The target is a DUF86 domain-containing protein from Hyphomicrobiales, and the sequence used here may be a single domain of it.

Target sequence: MTAMKARRVRDYIEHIVAAIGRIESYVEGIDRAAFIKSSLVQDAVIRNFEIIGEAANKIRTVAPEFAQQQAHLRLELAYAMRNALTHGYDSVNLLTVWNTIHNDLPTMKQQMAEILRALKYDE

The binding site is mostly helical, with a hydrophobic patch bordered by polar and charged residues. A 63-residue minibinder meets it mainly through its first and third helices and nearby loops.

Starting binder: MSFKYDLTSNQVFFLFQLFENYEKNDKVDPELLELYKELKGKNPSEEDLREFVEKFIEILIKQ

Here is the predicted structure of the unmutated complex.
């Protein structure tokens, strides 16, 4: 991967990590019942899921060989979820969103941070 | 069994639920829609749901 492509990938990974951090901040200190009652928090969370999926797709576009080698990052899944959310206008299952925040995002954040660290040191 | 996408149970159920909204707003393969209706009408195993959801992901990533 060229140095220019590596910088673009690094930037998109930073966007993903930042978006996960914003989701974590939005739900900090609230429980499931509070999340279900707050349309403002729900909308902010869902928008950041869309940001994550779009950034994941930009990585796939800019560096397809990197994306293929990093299958454990699940960039295709993040993009699929964004596309499914975009095509569904009906209410999203809020319990499933809540479970994704707490069961899936921490692992994704940790994996992205490890790759980000490796890319910065290989300059 | 080897699945292409190593999905968690939460991810499987999330995408299965989203298919209903997706098919209302977009055209889908009639065979996939029939499979969805069959699974929805019964108590499907998680393995059956994973097989369905992998087909749905392939459609979604082509957009």
């Amino acid at each position: 991967m060229t140095a220019m492509k590596a910088r673009r990938v690094r930037d998109y990974i930073e966007h993903i990590v930042a978006a996960i951090g914003r989701i974590e901040s939005y739900v900090e200190g609230i429980d499931r019942a509070a999340f279900i009652k707050s349309s403002l928090v729900q909308d902010a969370v869902i928008r950041n899921f869309e940001i994550i999926g779009e950034a994941a797709n930009k990585i796939r576009t800019v560096a397809p060989e990197f994306a293929q080698q990093q299958a454990h990052l699940r960039l295709e899944l993040a993009y699929a979820m964004r596309n499914a959310l975009t095509h569904g206008y009906d209410s999203v299952n809020l319990l499933t969103v809540w479970n994704t925040i707490h069961n899936d995002l921490p692992t994704m954040k940790q994996q992205m941070a490890e790759i980000l660290r490796a890319l910065k040191y290989d300059e | 069994m080897s699945f292409k996408y190593d999905l968690t149970s939460n991810q499987v159920f999330f995408l299965f639920q989203l298919f209903e909204n997706y098919e209302k707003n977009d055209k889908v393969d009639p065979e996939l829609l029939e499979l969805y209706k069959e699974l929805k009408g019964k108590n499907p195993s998680e393995e059956d749901l994973r097989e369905f959801v992998e087909k749905f992901i392939e459609i979604l990533i082509k957009q």

All structures and outcomes below come from a structure prediction model, not from measurement, so real binding may differ. Each trial alters the incumbent, meaning the best design so far.

## Trial 1: Gln11Glu

Gln11, in the binder's first helix, hydrogen-bonds to target Arg74 and rests against Asp104. What happens when it becomes a negatively charged glutamate?

Predicted binding is essentially unchanged, and the starting design stays. Glu11 forms a salt bridge with Arg74 but also sits near the negative Asp104, so attraction and repulsion may cancel.

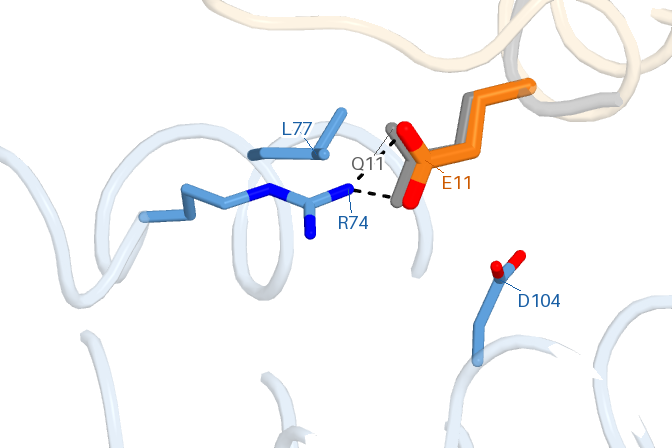
Gln11Glu, with the old side chain in gray, the new one in orange, and target Arg74, Leu77 and Asp104 in blue. Each close-up shows one of several predicted models, with close polar atoms joined by dashes; the text follows the consensus of the predictions, so the two can differ.

## Trial 2: Asn21Thr

Farther along that helix, Asn21 lies against target Gly88. How does threonine fare here?

Predicted affinity is lower, and the change is dropped. The model cannot place this binder with confidence, so its contacts are unknown. Threonine branches close to the backbone, which may be awkward where the chains approach closely.

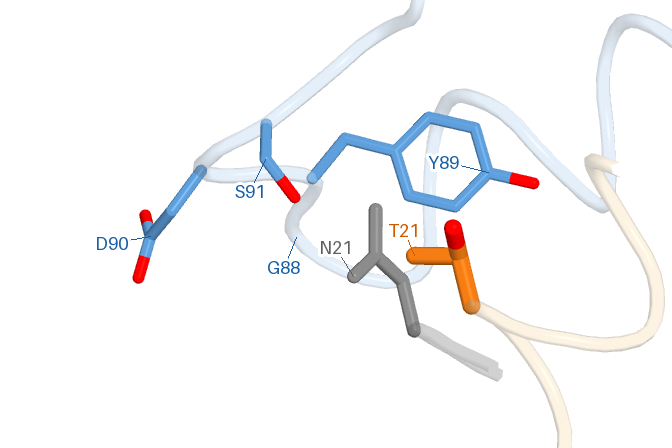
Asn21Thr beside target Gly88, Tyr89, Asp90 and Ser91.

## Trial 3: Phe14Asn

Binder Phe14 sits among target Met81, Val92, Thr96 and Val97. What does a small polar amide do in place of the ring?

It is predicted to impair binding, so phenylalanine stays. No reliable arrangement of the complex emerges, plausibly because asparagine covers this largely hydrophobic patch poorly.

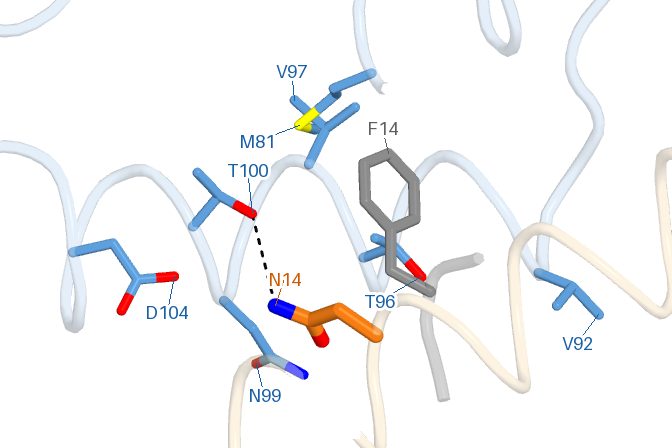
Phe14Asn with target residues including Met81, Val92, Thr96 and Val97.

## Trial 4: Leu18Ala

One helical turn on, binder Leu18 presses against target Ala84. What follows from trimming it to a methyl group?

The variant is a better predicted binder and becomes the incumbent. Ala18 only grazes target Ala84 and Asn93. Binder Tyr5 gains a hydrogen bond to target Glu76, while binder Gln11 loses contact with Asp104 and binder Gln17 loses its hydrogen bond to Thr96. These contacts do not clearly explain the gain, though a smaller residue may let the helix settle more comfortably.

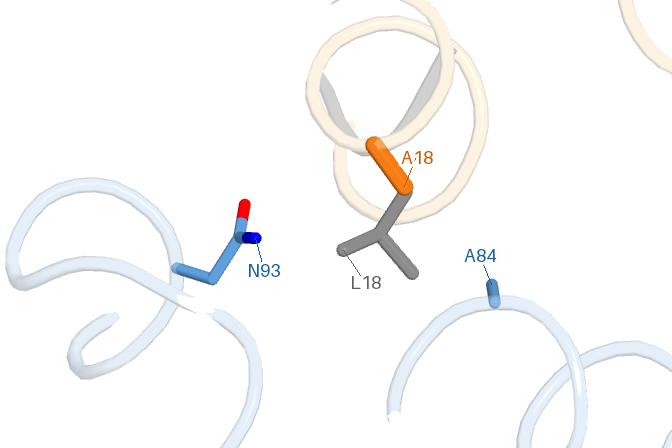
Leu18Ala next to target Ala84 and Asn93.

## Trial 5: Asn10Asp

In the incumbent, Asn10 hydrogen-bonds to target Asn99, Thr100 and the backbone of Thr96. How does aspartate, similar in shape but charged, compare?

The predicted effect is negative, and Asn10 is kept. Asp10 bonds to target Asn99 and Asn103 but loses the links to Thr96 and Thr100. The position probably benefits from an amide, which donates hydrogen bonds as well as accepting them.

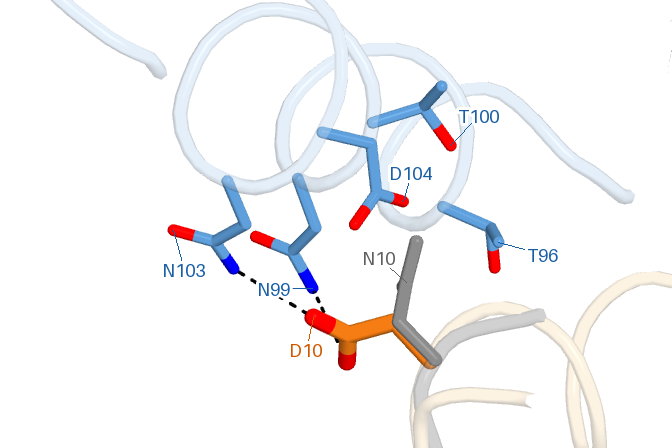
Asn10Asp among target Thr96, Asn99, Thr100, Asn103 and Asp104.

## Trial 6: Asn10Ile

What if the same asparagine, with its bonds to target Thr96, Asn99 and Thr100, becomes a hydrophobic isoleucine?

Predicted binding is sharply reduced, and the incumbent stands. The binder's placement becomes uncertain. Isoleucine's side chain cannot hydrogen-bond, so it likely leaves these polar partners unsatisfied.

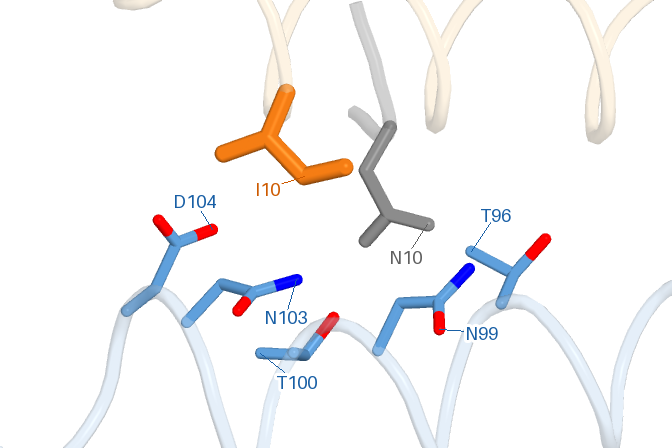
Asn10Ile with target Thr96, Asn99, Thr100, Asn103 and Asp104.

## Trial 7: Phe14Met

Binder Phe14 now touches target Met81, Leu85 and Thr96. What comes of exchanging its rigid ring for flexible methionine?

Predicted affinity is higher, and Met14 joins Ala18 in the incumbent. It keeps those neighbors and also reaches Val92, Val97 and Thr100, suggesting that a nonaromatic hydrophobic chain fits the patch more closely. Elsewhere, binder Thr8 gains a hydrogen bond to target Asp104, binder Tyr5 trades its bond to Glu76 for contact with Leu77, and binder Asn10 lets go of Thr96.

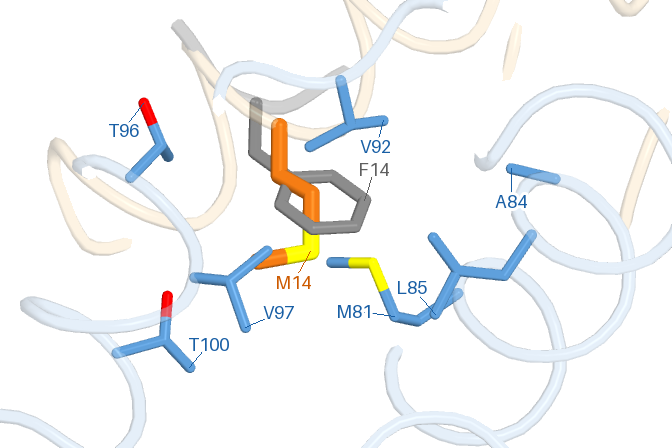
Phe14Met with target residues including Met81, Leu85, Val92, Thr96, Val97 and Thr100.

## Trial 8: Thr8Lys

Thr8, in the loop before the binder's first helix, touches and hydrogen-bonds to target Asp104. How does a positive lysine do opposite this acid?

It makes a far poorer predicted binder and is discarded. The model finds no dependable docking. Although the charges are complementary, the spot may need a short hydroxyl-bearing residue, which could also cap the start of the helix.

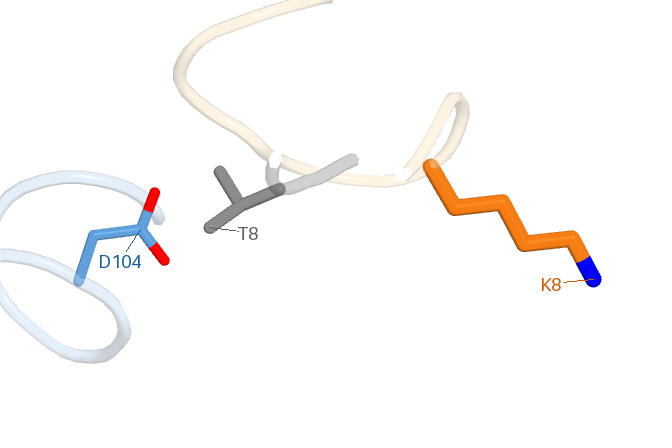
Thr8Lys near target Asp104, with the variant laid onto the earlier design's pose.

## Trial 9: Met14Ile

Binder Met14 contacts target Met81, Leu85, Val92, Thr96, Val97 and Thr100. What does branched isoleucine make of this patch?

Predicted affinity is about the same, so methionine remains. Ile14 reaches all of these residues except Leu85. The patch appears to accept aliphatic side chains of this size in more than one shape.

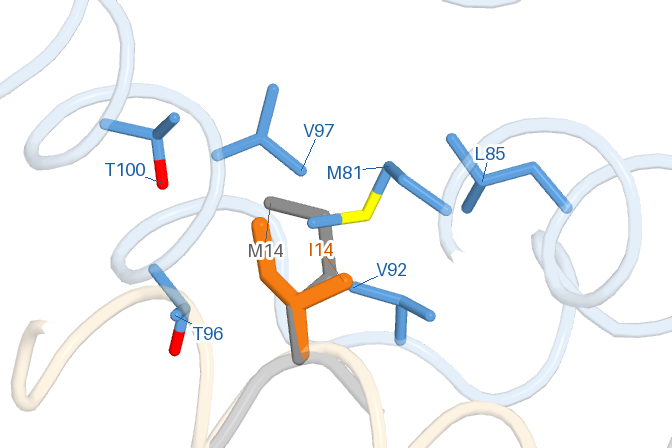
Met14Ile amid target Met81, Leu85, Val92, Thr96, Val97 and Thr100.

## Trial 10: Tyr22Phe

Binder Tyr22 lightly brushes target Asn83, Ala84, His87 and Gly88. What is the effect of removing its hydroxyl?

The predicted effect is neutral, and tyrosine stays. Phe22 makes the same faint contacts, so the hydroxyl probably contributes little.

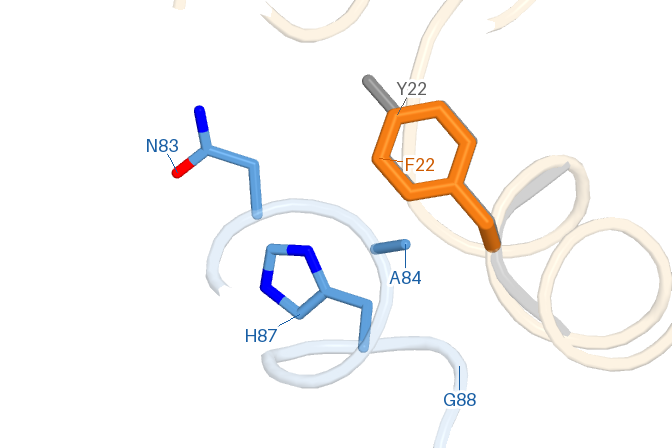
Tyr22Phe alongside target Asn83, Ala84, His87 and Gly88.

## Trial 11: Asn21Gly

Binder Asn21 rests on target Gly88, and its backbone hydrogen-bonds to Ser91. What happens with no side chain at all?

Predicted binding is improved, and Gly21 is carried forward. The backbone bond to Ser91 persists, and binder Asn25 gains a hydrogen bond to the backbone of target His87. Together with the threonine result, this suggests a tight spot where removing bulk eases the helix's approach.

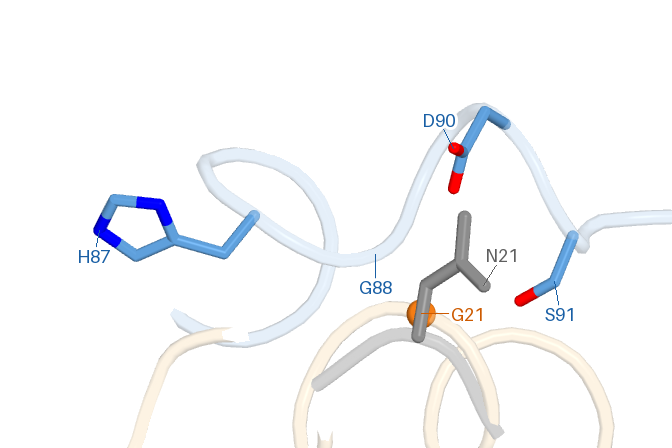
Asn21Gly facing target His87, Gly88, Asp90 and Ser91.

## Trial 12: Ile61Tyr

In the binder's third helix, Ile61 leans on target Glu76. How does a larger, aromatic tyrosine compare?

Predicted affinity is lower, so Ile61 is retained. Tyr61 still touches Glu76, and binder Asp6 gains contact and a backbone hydrogen bond with target Arg74. The contacts do not explain the decline.

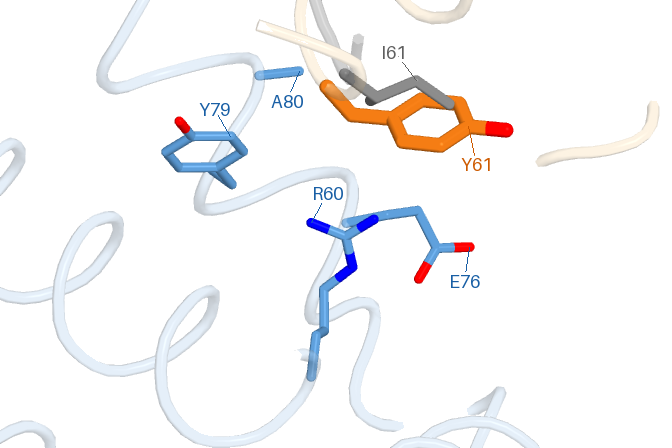
Ile61Tyr with target Arg60, Glu76, Tyr79 and Ala80.

## Trial 13: Asp6Gly

Binder Asp6 lies in a loop, just within reach of target Arg74 and Leu77. What does glycine do here?

The change is predicted to impair binding and is not kept. Gly6 makes a backbone hydrogen bond to Arg74, but binder Tyr5 and Ile57 both lose contact with target Leu77. A more flexible loop may loosen the packing around that leucine.

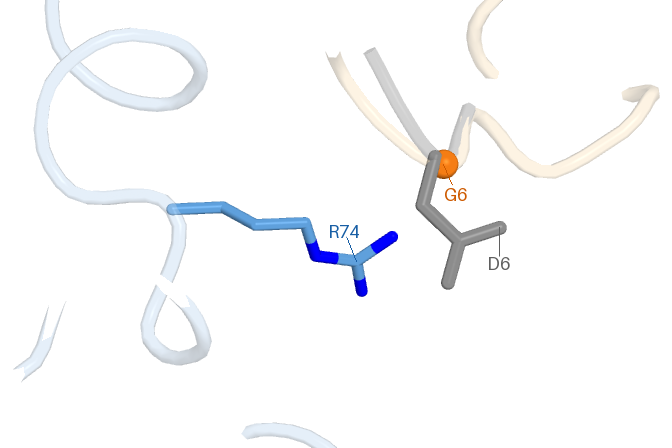
Asp6Gly beside target Arg74.

## Trial 14: Asn10Lys

Binder Asn10 now nestles against target Asn99, Thr100 and Asp104, hydrogen-bonding to Asp104 and the backbone of Asn99. What if lysine takes its place?

The predicted effect is strongly negative, and Asn10 stays. The modelled complex is too uncertain to show contacts. Lysine may be too long for this polar niche, where neither aspartate nor isoleucine matches the compact amide either.

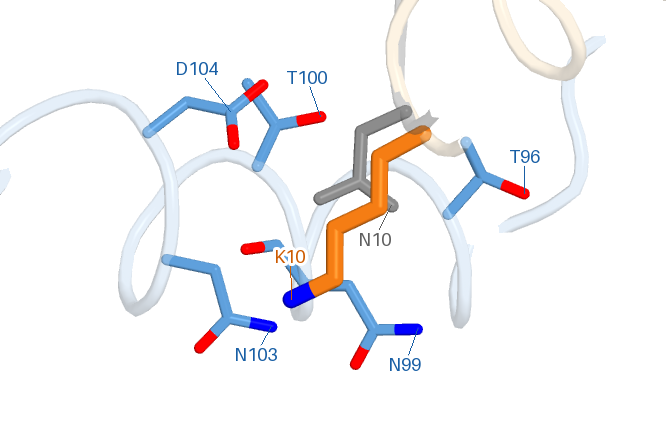
Asn10Lys laid onto the earlier design's pose, with target Thr96, Asn99, Thr100, Asn103 and Asp104.

## Trial 15: Ala18Lys

The incumbent's Ala18 sits against target Ala84 and Gly88. How does a long, charged side chain fare there?

Predicted affinity is much lower, and alanine is kept. The model no longer settles on a trustworthy placement. Since alanine also outperforms leucine, limited room is a likely cause, perhaps compounded by burying a charge.

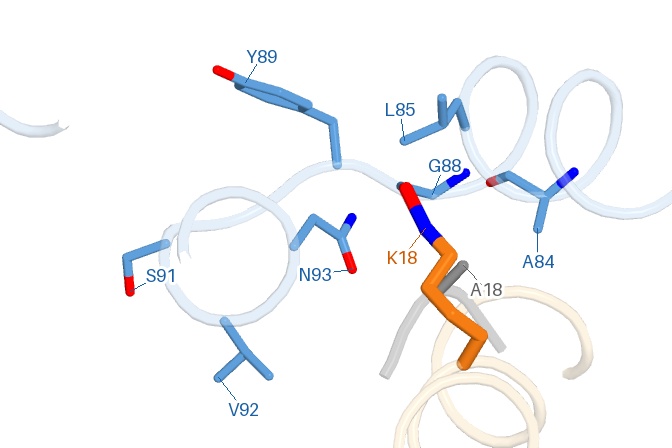
Ala18Lys with target residues including Ala84, Leu85, Gly88 and Val92.

## Trial 16: Gln11Glu

In the present incumbent, Gln11 lies against target Met81. What does glutamate do in this new setting?

Predicted binding is again about unchanged, and glutamine remains. Glu11 keeps the Met81 contact and pairs with target Arg74, but nearby Asp104 probably offsets the attraction. Binder Lys4 and Tyr5 also reach target Leu73, and Tyr5 hydrogen-bonds to Glu76, without a net predicted benefit.

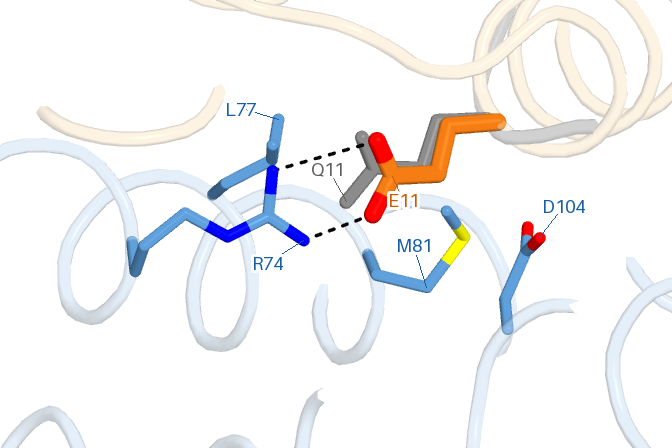
Gln11Glu among target Arg74, Leu77, Met81 and Asp104.

## Trial 17: Ile57Tyr

Ile57, in the binder's third helix, contacts target Leu77 and Ala80. What results from putting tyrosine there?

The variant is a poorer predicted binder and is set aside. Tyr57 keeps both contacts and hydrogen-bonds to the backbone of Leu77, while binder Asp6 and Asn10 gain bonds to target Arg74 and Thr96, respectively. However, binder Tyr5 and Leu7 come away from Leu77, and binder Thr8 loses its bond to Asp104. The larger ring may displace the loop that carries them.

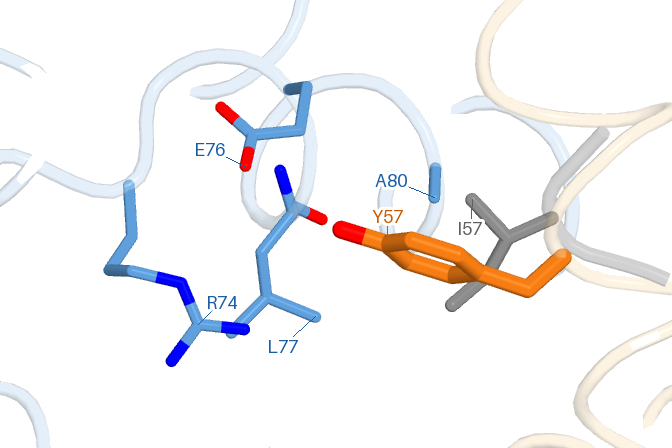
Ile57Tyr with target Arg74, Glu76, Leu77 and Ala80.

## What the target wants

The best design overall is Leu18Ala + Phe14Met + Asn21Gly, a far better predicted binder than the start, with a confidently modelled interface.

Final binder: MSFKYDLTSNQVFMLFQAFEGYEKNDKVDPELLELYKELKGKNPSEEDLREFVEKFIEILIKQ

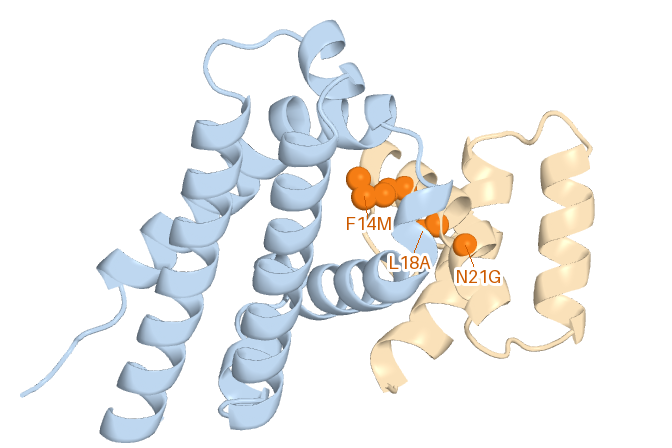
The whole final complex, with the target in pale blue, the binder in pale orange and the side chains that differ from the start as orange spheres.

The predictions favor a first helix with a medium-sized hydrophobic residue, methionine or isoleucine, at binder position 14, covering the target patch around Met81, Val92 and Val97. Beyond it they favor very small residues, Ala18 and Gly21, where the helix passes target Ala84, Gly88 and Ser91. Near the helix's start they favor short polar side chains, with binder Thr8 bonding to target Asp104 and binder Asn10 to both Asn99 and Asp104.

Binder Tyr5, Leu7 and Ile57 add packing around target Leu77, while binder Leu60 covers Ala80, Asn83 and Ala84. Glutamate at binder position 11 and phenylalanine at 22 are tolerated without predicted gain.

The predictions disfavor lysine at binder positions 8, 10 and 18, aspartate or isoleucine at 10, asparagine at 14, threonine at 21, glycine at 6, and tyrosine at 57 or 61. Across these trials, they reward a close fit more than added bulk or charge.